# Shaping a nanobody against a DUF3006 family protein

The surface this nanobody covers has two parts: a helix rich in basic and hydrophobic side chains, and a neighbouring patch of strands and loops dotted with acidic ones. The target is a DUF3006 family protein from Halobacteriales. All structures and outcomes here come from computer prediction, and none from experiment.

Target sequence: MIPDGRYVAVVDRIEDGLAAVIPESDDEALEELLVDPEALPQPARHADAVLDIVVADGELSEATYDAEETERRKETTQSRFDRLSKRPPKDEEDDEES

Starting nanobody: EVQLVESGGGLVQPGGSLRLSCAASGFTLRYYVVAWFRQAPGKEREFVAESFNADDTNYGASVVGRFTMSRDDSKNTVYLQMNSLRAEDTAVYYCAALDKFQADVGPVYWGQGTLVTVSS

Co-folded model of the target and the binder:
């Protein structure tokens, strides 16, 4: 059972009428919470949405959408992969801006 | 430890189809962003597709409309369905994974690659 408190969490998926919300602690994923999607703010009803949540008695009691962090995380992963496609991993002595 | 194994590569005629698989072990697929890359001989590695989740998939311009990436959570595997293949699709195809919870600093894990040859 997840301790009562506030967590940063991520919507992992919405399927079969349930939203899987994964709280984070010390940069680790905790066990997912399955909730009714209507318990989430409407803008956060999609996979990878970042939330600030309150857990009470092992259940999600509040959720607030963090749109800025959601976008930042997506941009971070895309940037990481873009760098991999622009610079071959072998013989990477060429580091050019243009 | 995260391990990725690609399979499904082979020789195919232009206009043909292949389905690549990337089987993961040591991680839960849903916690990772997974991408396909390819590298043809003498060329830089090219982004092919990425899947943040089952509903958020992006494609490189050279493959959009022809390739489809998907996930099977029950098998901890991602797929790349390649249709309408062309000679320029010839390359070694790699899958890569990045932990969503460590996106800033986490390592990118790579598979060994699977060769796709499109030749008449």

Numbering runs sequentially along each chain, without an antibody numbering scheme, and every replacement is in the binder. At the start, the binder's framework meets the target's Phe81, Leu84 and Ser85, while its three loops, CDR1 to CDR3, reach along the helix and across the strands.

## CDR2 and CDR3 along the helix

What happens with F52Y + A103V? The binder's Phe52 lies against the target's Lys74, Thr77 and Gln78, and Ala103 makes a backbone hydrogen bond to the target's Arg80. The pair is expected to enhance affinity greatly and is carried forward. Tyr52 trades Gln78 for the target's Asp48, while Val103 keeps the hydrogen bond and adds the target's Arg73 and Thr76. A hydroxyl near charged residues and a fuller fit against the helix could both contribute.

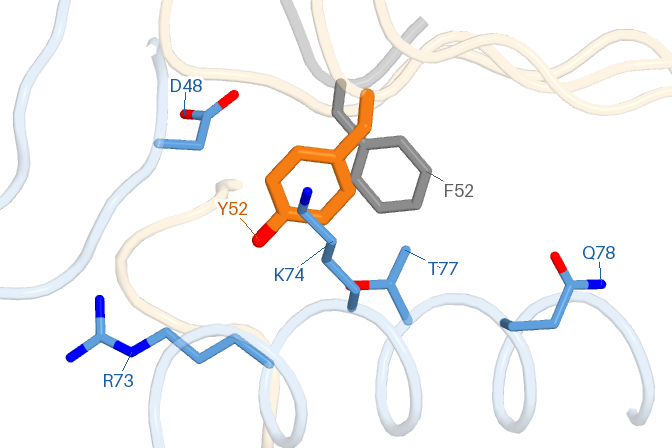
F52Y near the target's Asp48, Lys74 and Thr77, with the old side chain gray, the new one orange and target residues blue. Here and below, any dashes link polar atoms that lie close in one sampled model; only those that persist from model to model count as bonds in the text.

How does E50V + F101V + V108Y fare? Glu50 touches the target's Phe81, Phe101 spans its Val10, Ile22, Glu24 and Ala29, and Val108 meets its Leu84. This design ranks lower than the best design so far. Val101 reaches only Glu24, Val50 stays on Phe81, and Tyr108 retains Leu84 while hydrogen bonding to the target's Arg80 backbone. With contacts both gained and lost, the cause is unclear.

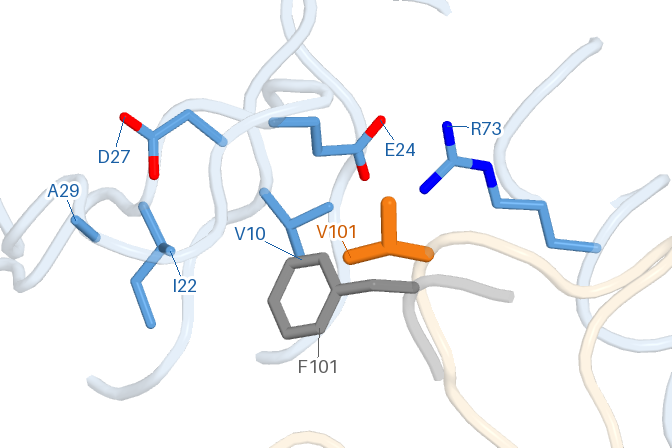
F101V beside the target's Val10, Ile22, Glu24 and Ala29.

What about Q102R + D104P? Gln102 hydrogen bonds to the backbone of the target's Asp27, and Asp104 forms a salt bridge with its Arg72. The result is a far poorer predicted binder. Its placement is too uncertain to read contacts from, though adding a positive charge and removing a negative one may suit the basic helix badly.

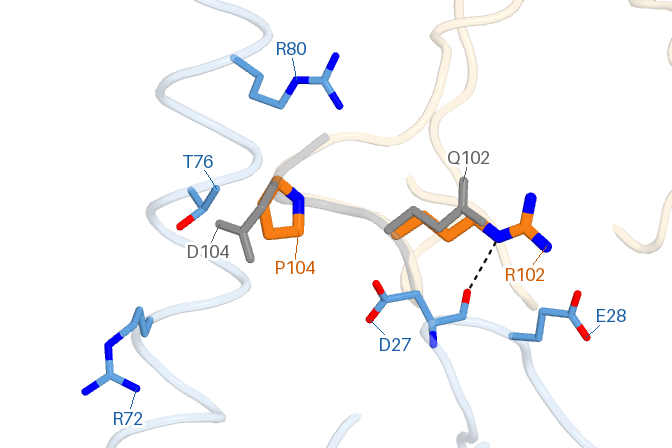
Q102R + D104P with the target's Asp27, Arg72 and Arg80.

Next, what does Y31G + F101D do? Tyr31 and Phe101 both touch the target's Ile22, with Phe101 also covering the residues around it. Expected affinity falls sharply. Gly31 only grazes the target's Asp12, and Asp101 pairs with its Arg73 but sits close to its like-charged Glu24. Removing both rings without a useful substitute at position 31 may be the problem.

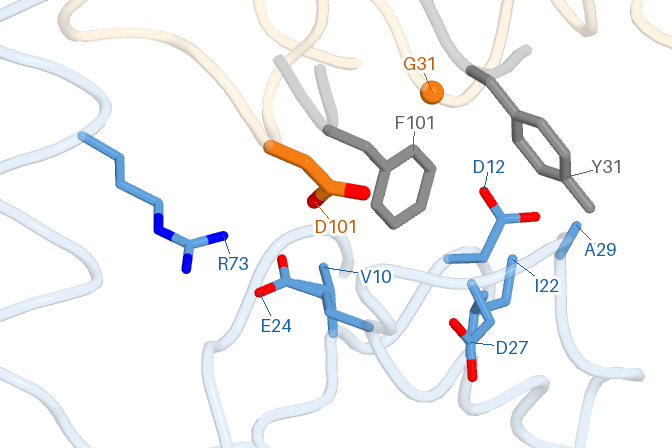
Y31G + F101D near the target's Asp12, Ile22, Glu24 and Arg73.

And D104P alone, at the residue that pairs with the target's Arg72? It ranks far lower, again without a reliable placement. This replacement is therefore enough to cause a large drop without Q102R. Proline removes the charge and restricts the backbone, and either could matter.

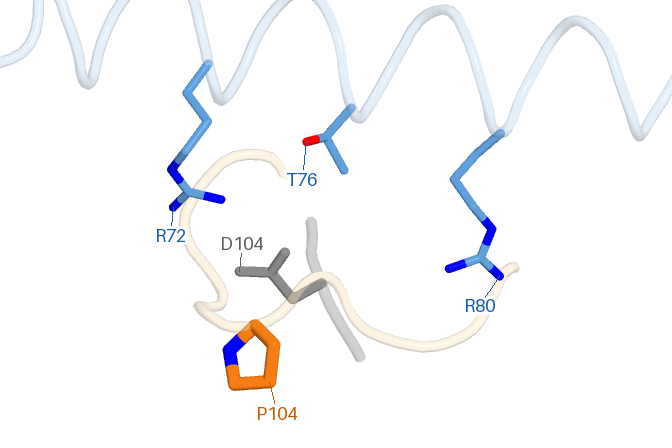
D104P with the target's Arg72, Thr76 and Arg80.

What follows from Y52Q + D104N? Tyr52 rests on the target's Asp48, Lys74 and Thr77, and Asp104 pairs with its Arg72. The combination is expected to reduce affinity greatly. Gln52 only skims the ring's former partners, and Asn104 loses the salt bridge. Asparagine is close to aspartate in shape, which hints that charge matters, although the missing ring could also be responsible.

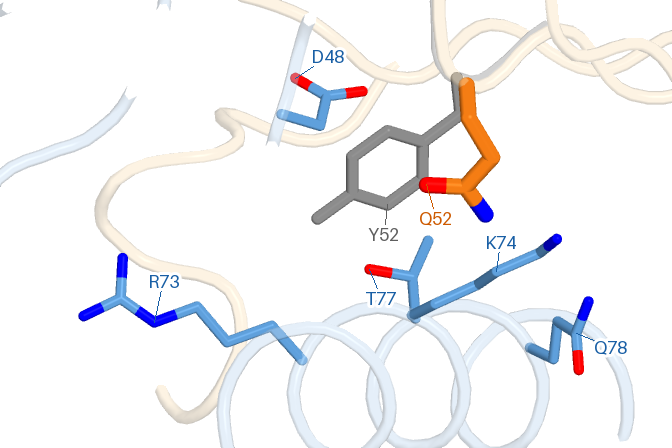
Y52Q near the target's Asp48, Lys74 and Thr77.

How does V33L + D104S compare? Val33 sits against the target's Thr77 and Phe81, and Asp104 supplies the bridge to its Arg72. This is a much poorer predicted binder, with no dependable model of the complex. Leucine may crowd the helix, but losing the acid at position 104 is the common thread with earlier rounds.

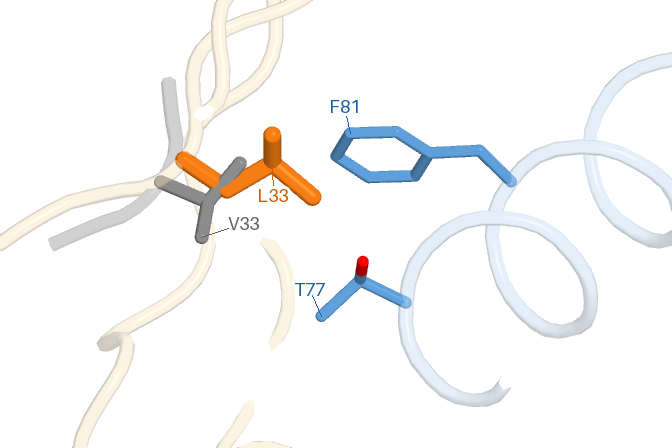
V33L facing the target's Thr77 and Phe81.

## The polar contacts of the loops

What comes of N53M + D56Q + V105Y? Asn53 touches the target's Ala47 and hydrogen bonds to its Asp48, Asp56 pairs with its Lys74, and Val105 brushes its Arg80. The design ranks lower. Met53 touches Asp48 without the hydrogen bond, and Gln56 hardly reaches Lys74. Tyr105 gains a hydrogen bond to the target's Asp27, apparently too little to offset the polar losses in CDR2.

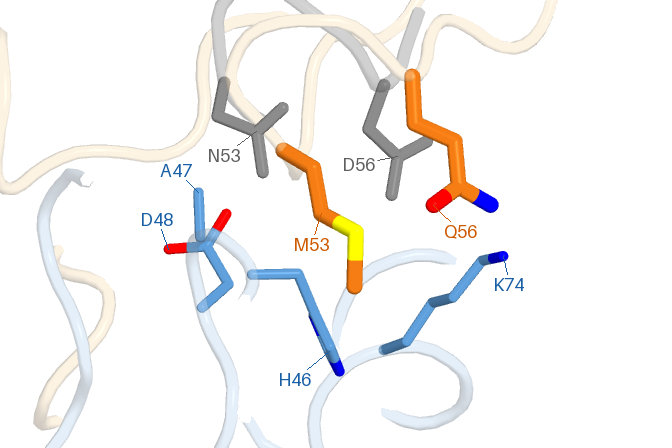
N53M + D56Q near the target's Ala47, Asp48 and Lys74.

Where does R30L + E50R + D56I land? Arg30 pairs with the target's Asp12, despite lying near its Arg13; Glu50 touches its Phe81, and Asp56 pairs with its Lys74. Predicted affinity drops steeply. Leu30 still touches Asp12, Ile56 only grazes Lys74, and Arg50 adds the target's Gln78. The lost salt bridges, along with a new positive charge facing a basic helix, offer a plausible explanation.

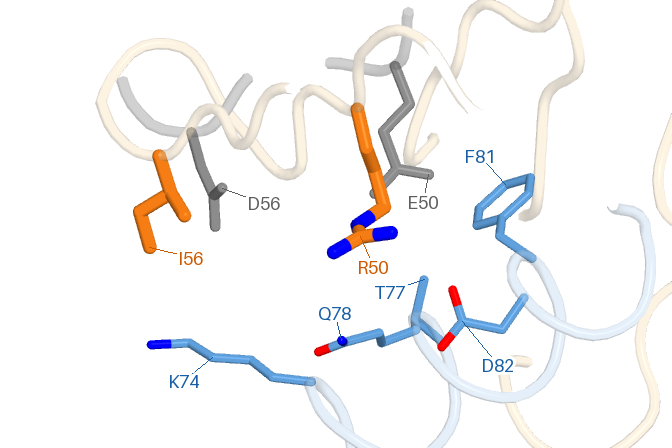
E50R + D56I beside the target's Lys74, Gln78 and Phe81.

What is the effect of F101W + Q102R? Phe101 covers the patch around the target's Ile22, and Gln102 bonds to its Asp27 backbone. The pair ranks lower. Trp101 keeps the target's Val10, Ile22 and Glu24 but misses Ala29, while Arg102 gives up the hydrogen bond and drifts near the target's Arg80. That lost bond may contribute, but the two replacements cannot be separated.

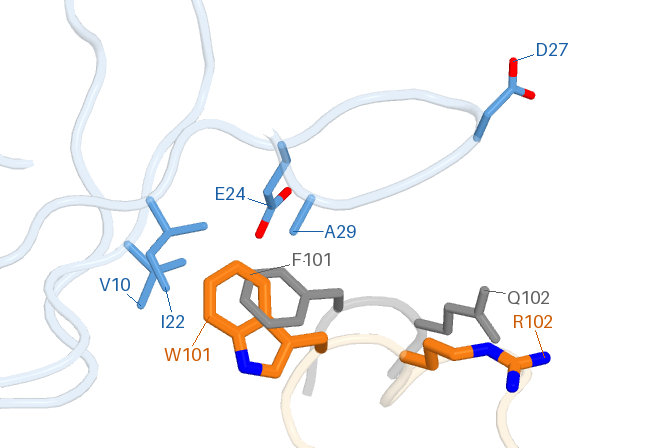
F101W + Q102R with the target's Val10, Ile22, Glu24 and Asp27.

## Around the target's Phe81

Does L98V make a difference? The binder's Leu98 contacts the target's Thr77, Arg80 and Phe81. The ranking is essentially unchanged, and the best design so far stays in place. Val98 keeps only Phe81, suggesting that a hydrophobic side chain on this ring supplies most of what the position offers.

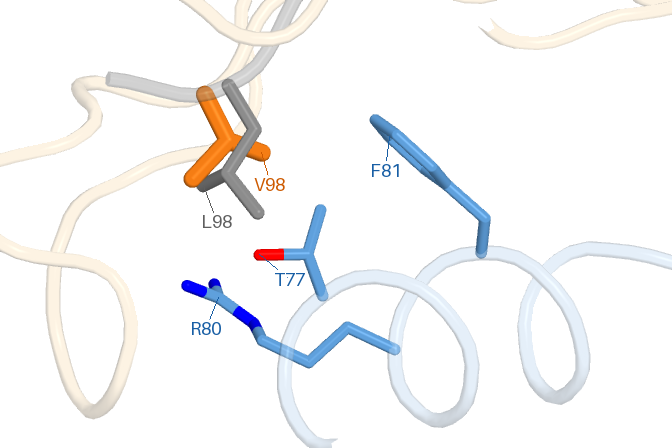
L98V against the target's Thr77, Arg80 and Phe81.

What about L98V + F101L + V103I? Leu98 meets the target's Phe81 and its neighbours, Phe101 the patch around its Ile22, and Val103 its Arg73, Thr76 and Arg80. This is a poorer predicted binder. Leu101 holds only the target's Glu24 and Ala29, while Ile103 adds Thr77. Since L98V alone changed little, the other replacements are likelier causes, though the contacts do not settle which.

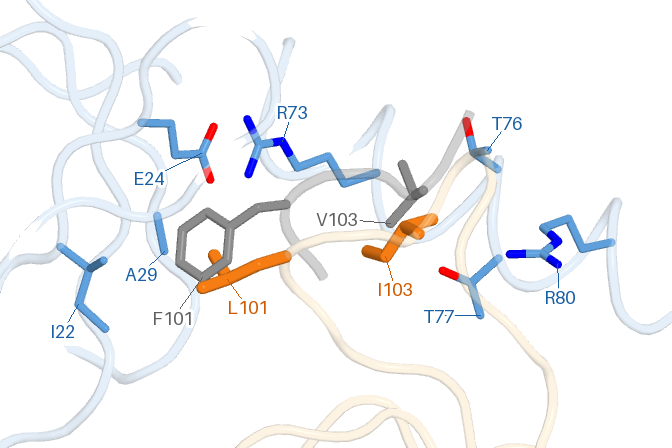
F101L + V103I near the target's Ile22, Glu24, Arg73 and Thr76.

How does V33H + V103E turn out? Val33 faces the target's Thr77 and Phe81, and Val103 lies along its Arg73 and Thr76. The pair is expected to reduce affinity. Yet His33 gains a hydrogen bond to Thr77, and Glu103 forms salt bridges with the target's Arg72 and Arg73. Repulsion from the target's nearby Glu69, or the cost of burying a bulky polar histidine, may outweigh those gains.

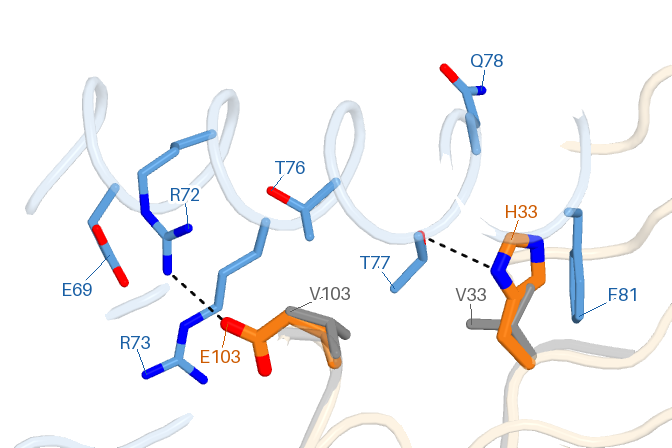
V33H + V103E among the target's Glu69, Arg72, Arg73, Thr77 and Phe81.

And E50L + Y52D + V105W? Glu50 touches the target's Phe81, Tyr52 spans its Asp48, Lys74 and Thr77, and Val105 just reaches its Arg80. This design ranks lower. Leu50 retains Phe81 and Trp105 makes only faint contact, while Asp52 loses the ring's packing and puts a negative charge beside Asp48. Position 52 is thus the likeliest source of the drop.

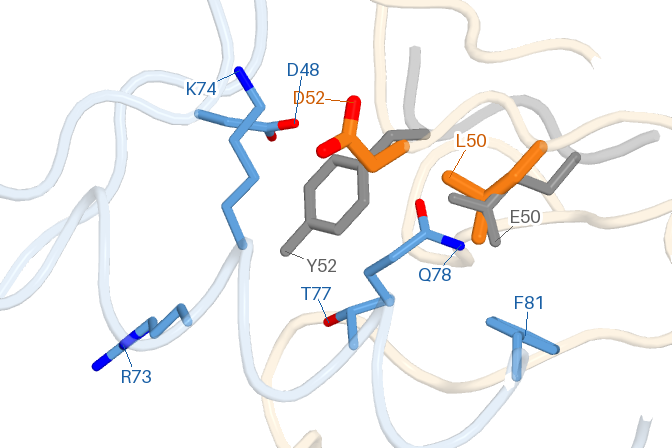
E50L + Y52D near the target's Asp48, Lys74, Thr77 and Phe81.

## CDR1 and its neighbours

What does Y31I + E50M + N53Y bring? Tyr31 touches the target's Ile22, Glu50 its Phe81, and Asn53 its Ala47 and Asp48. The result is a poorer predicted binder. Ile31 leaves Ile22 and only grazes the target's Asp12, Met50 adds its Gln78, and Tyr53 bonds to Asp48 through its own backbone. These less polar side chains may suit their charged surroundings poorly.

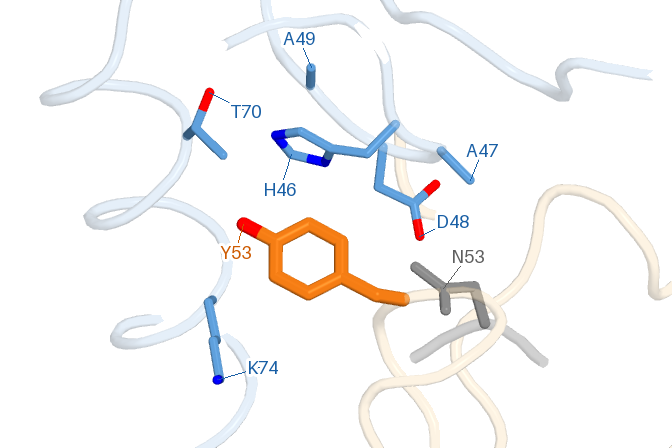
N53Y beside the target's Ala47, Asp48 and Lys74.

How does Y31R fare, at the residue resting on the target's Ile22? It is expected to enhance affinity and joins the best design so far. Arg31 makes only light contact with the target's Asp12, Ile22 and Ala29, so direct contacts do not explain the gain. General attraction to this acidic patch is a reasonable guess.

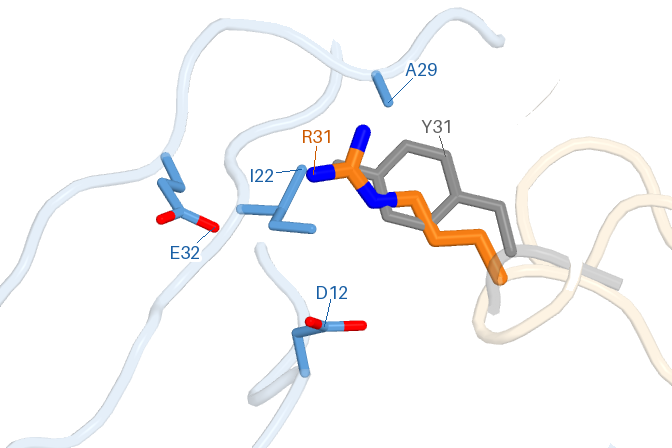
Y31R near the target's Asp12, Ile22 and Ala29.

What happens with V33A + L98I + F101E? Val33 and Leu98 share the target's Thr77 and Phe81, Leu98 also reaches its Arg80, and Phe101 covers the patch around its Ile22. The design ranks higher, and all three replacements are kept. Ala33 and Ile98 release Thr77 but hold Phe81, while Glu101 touches only the target's like-charged Glu24, hardly an obvious benefit. The binder's Arg31, however, now forms salt bridges with the target's Asp12 and Asp48. The smaller side chains may let it settle there, though none can be credited alone.

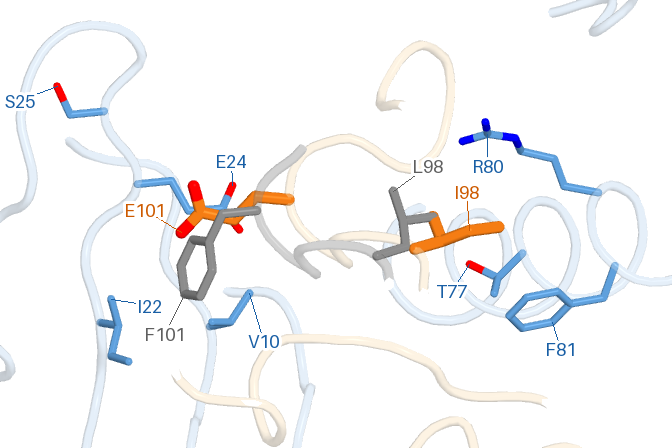
L98I + F101E with the target's Ile22, Glu24, Arg80 and Phe81.

What of V108P, where valine lies against the target's Leu84? It is expected to reduce affinity. Pro108 only skims the target's Arg80 and Leu84, and the binder's Arg31 loses its salt bridges. Proline may reshape CDR3 enough to shift distant contacts as well as loosening the local fit.

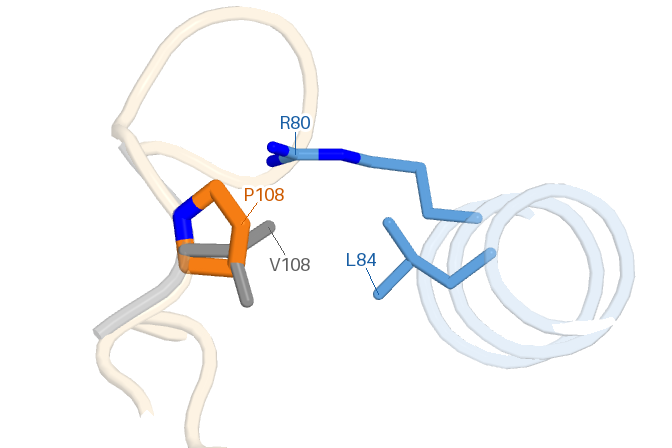
V108P beside the target's Arg80 and Leu84.

How does R31H + D104N compare? Arg31 pairs with the target's Asp12 and Asp48, and Asp104 with its Arg72. The design ranks lower and is set aside. His31 offers only a hydrogen bond to Asp12, and Asn104 hardly reaches Arg72. Both replacements swap a charged group for a largely neutral one, so weaker electrostatic attraction is the probable cause.

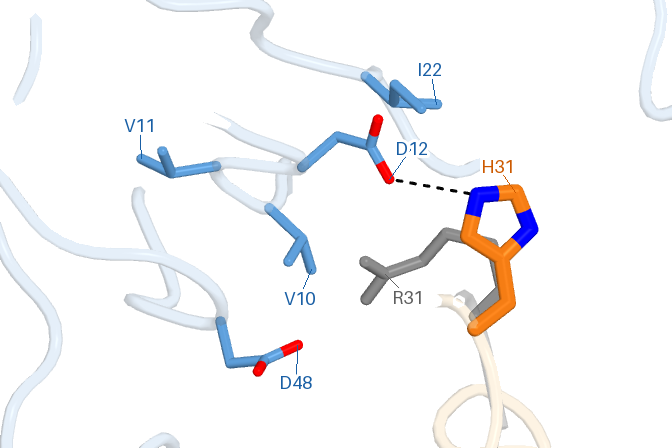
R31H near the target's Asp12 and Asp48.

## What this surface asks of a binder

The best design overall carries Y31R + V33A + F52Y + L98I + F101E + A103V. It ranks far higher than the start, and its interface is predicted with confidence.

Final nanobody: EVQLVESGGGLVQPGGSLRLSCAASGFTLRRYAVAWFRQAPGKEREFVAESYNADDTNYGASVVGRFTMSRDDSKNTVYLQMNSLRAEDTAVYYCAAIDKEQVDVGPVYWGQGTLVTVSS

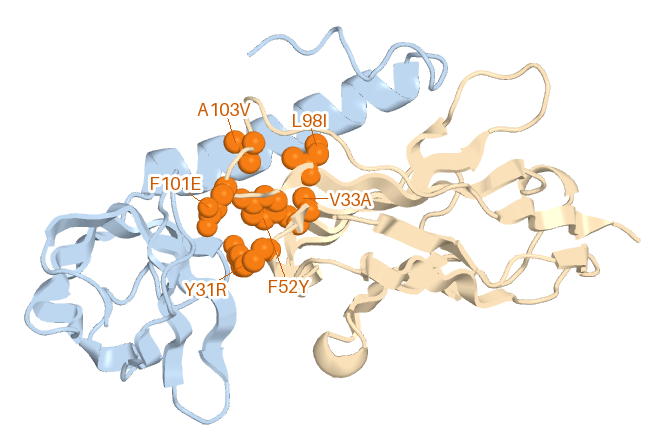
The whole final complex, with the target pale blue, the binder pale orange and side chains that differ from the start shown as orange spheres.

The predictions favor a hydrophobic centre with matched charges around it. The target's Phe81 and Leu84 are covered by the binder's Ala33, Ala35, Phe37, Ile98, Val108 and Trp110, with a small side chain apparently suiting position 33 and some latitude at 98. Along the helix, they favor Tyr52 and Val103, which arrived together, and CDR3 backbone hydrogen bonds to the target's Arg80.

Around that centre, the favored binder has acids at 104 and 56 facing the target's Arg72 and Lys74. Its Arg30, Arg31 and Lys100 face the target's Asp12 and Asp48, and Asn53 hydrogen bonds to Asp48. Position 101 need not be aromatic, at least alongside Arg31, Ala33 and Ile98.

The predictions argue against proline at 104 or 108. Designs that remove the acid at 104, strip the ring from 52, enlarge 33 or replace Glu50 also rank lower throughout, though mostly with other changes present. Extra hydrogen bonds or salt bridges do not by themselves guarantee a better predicted binder.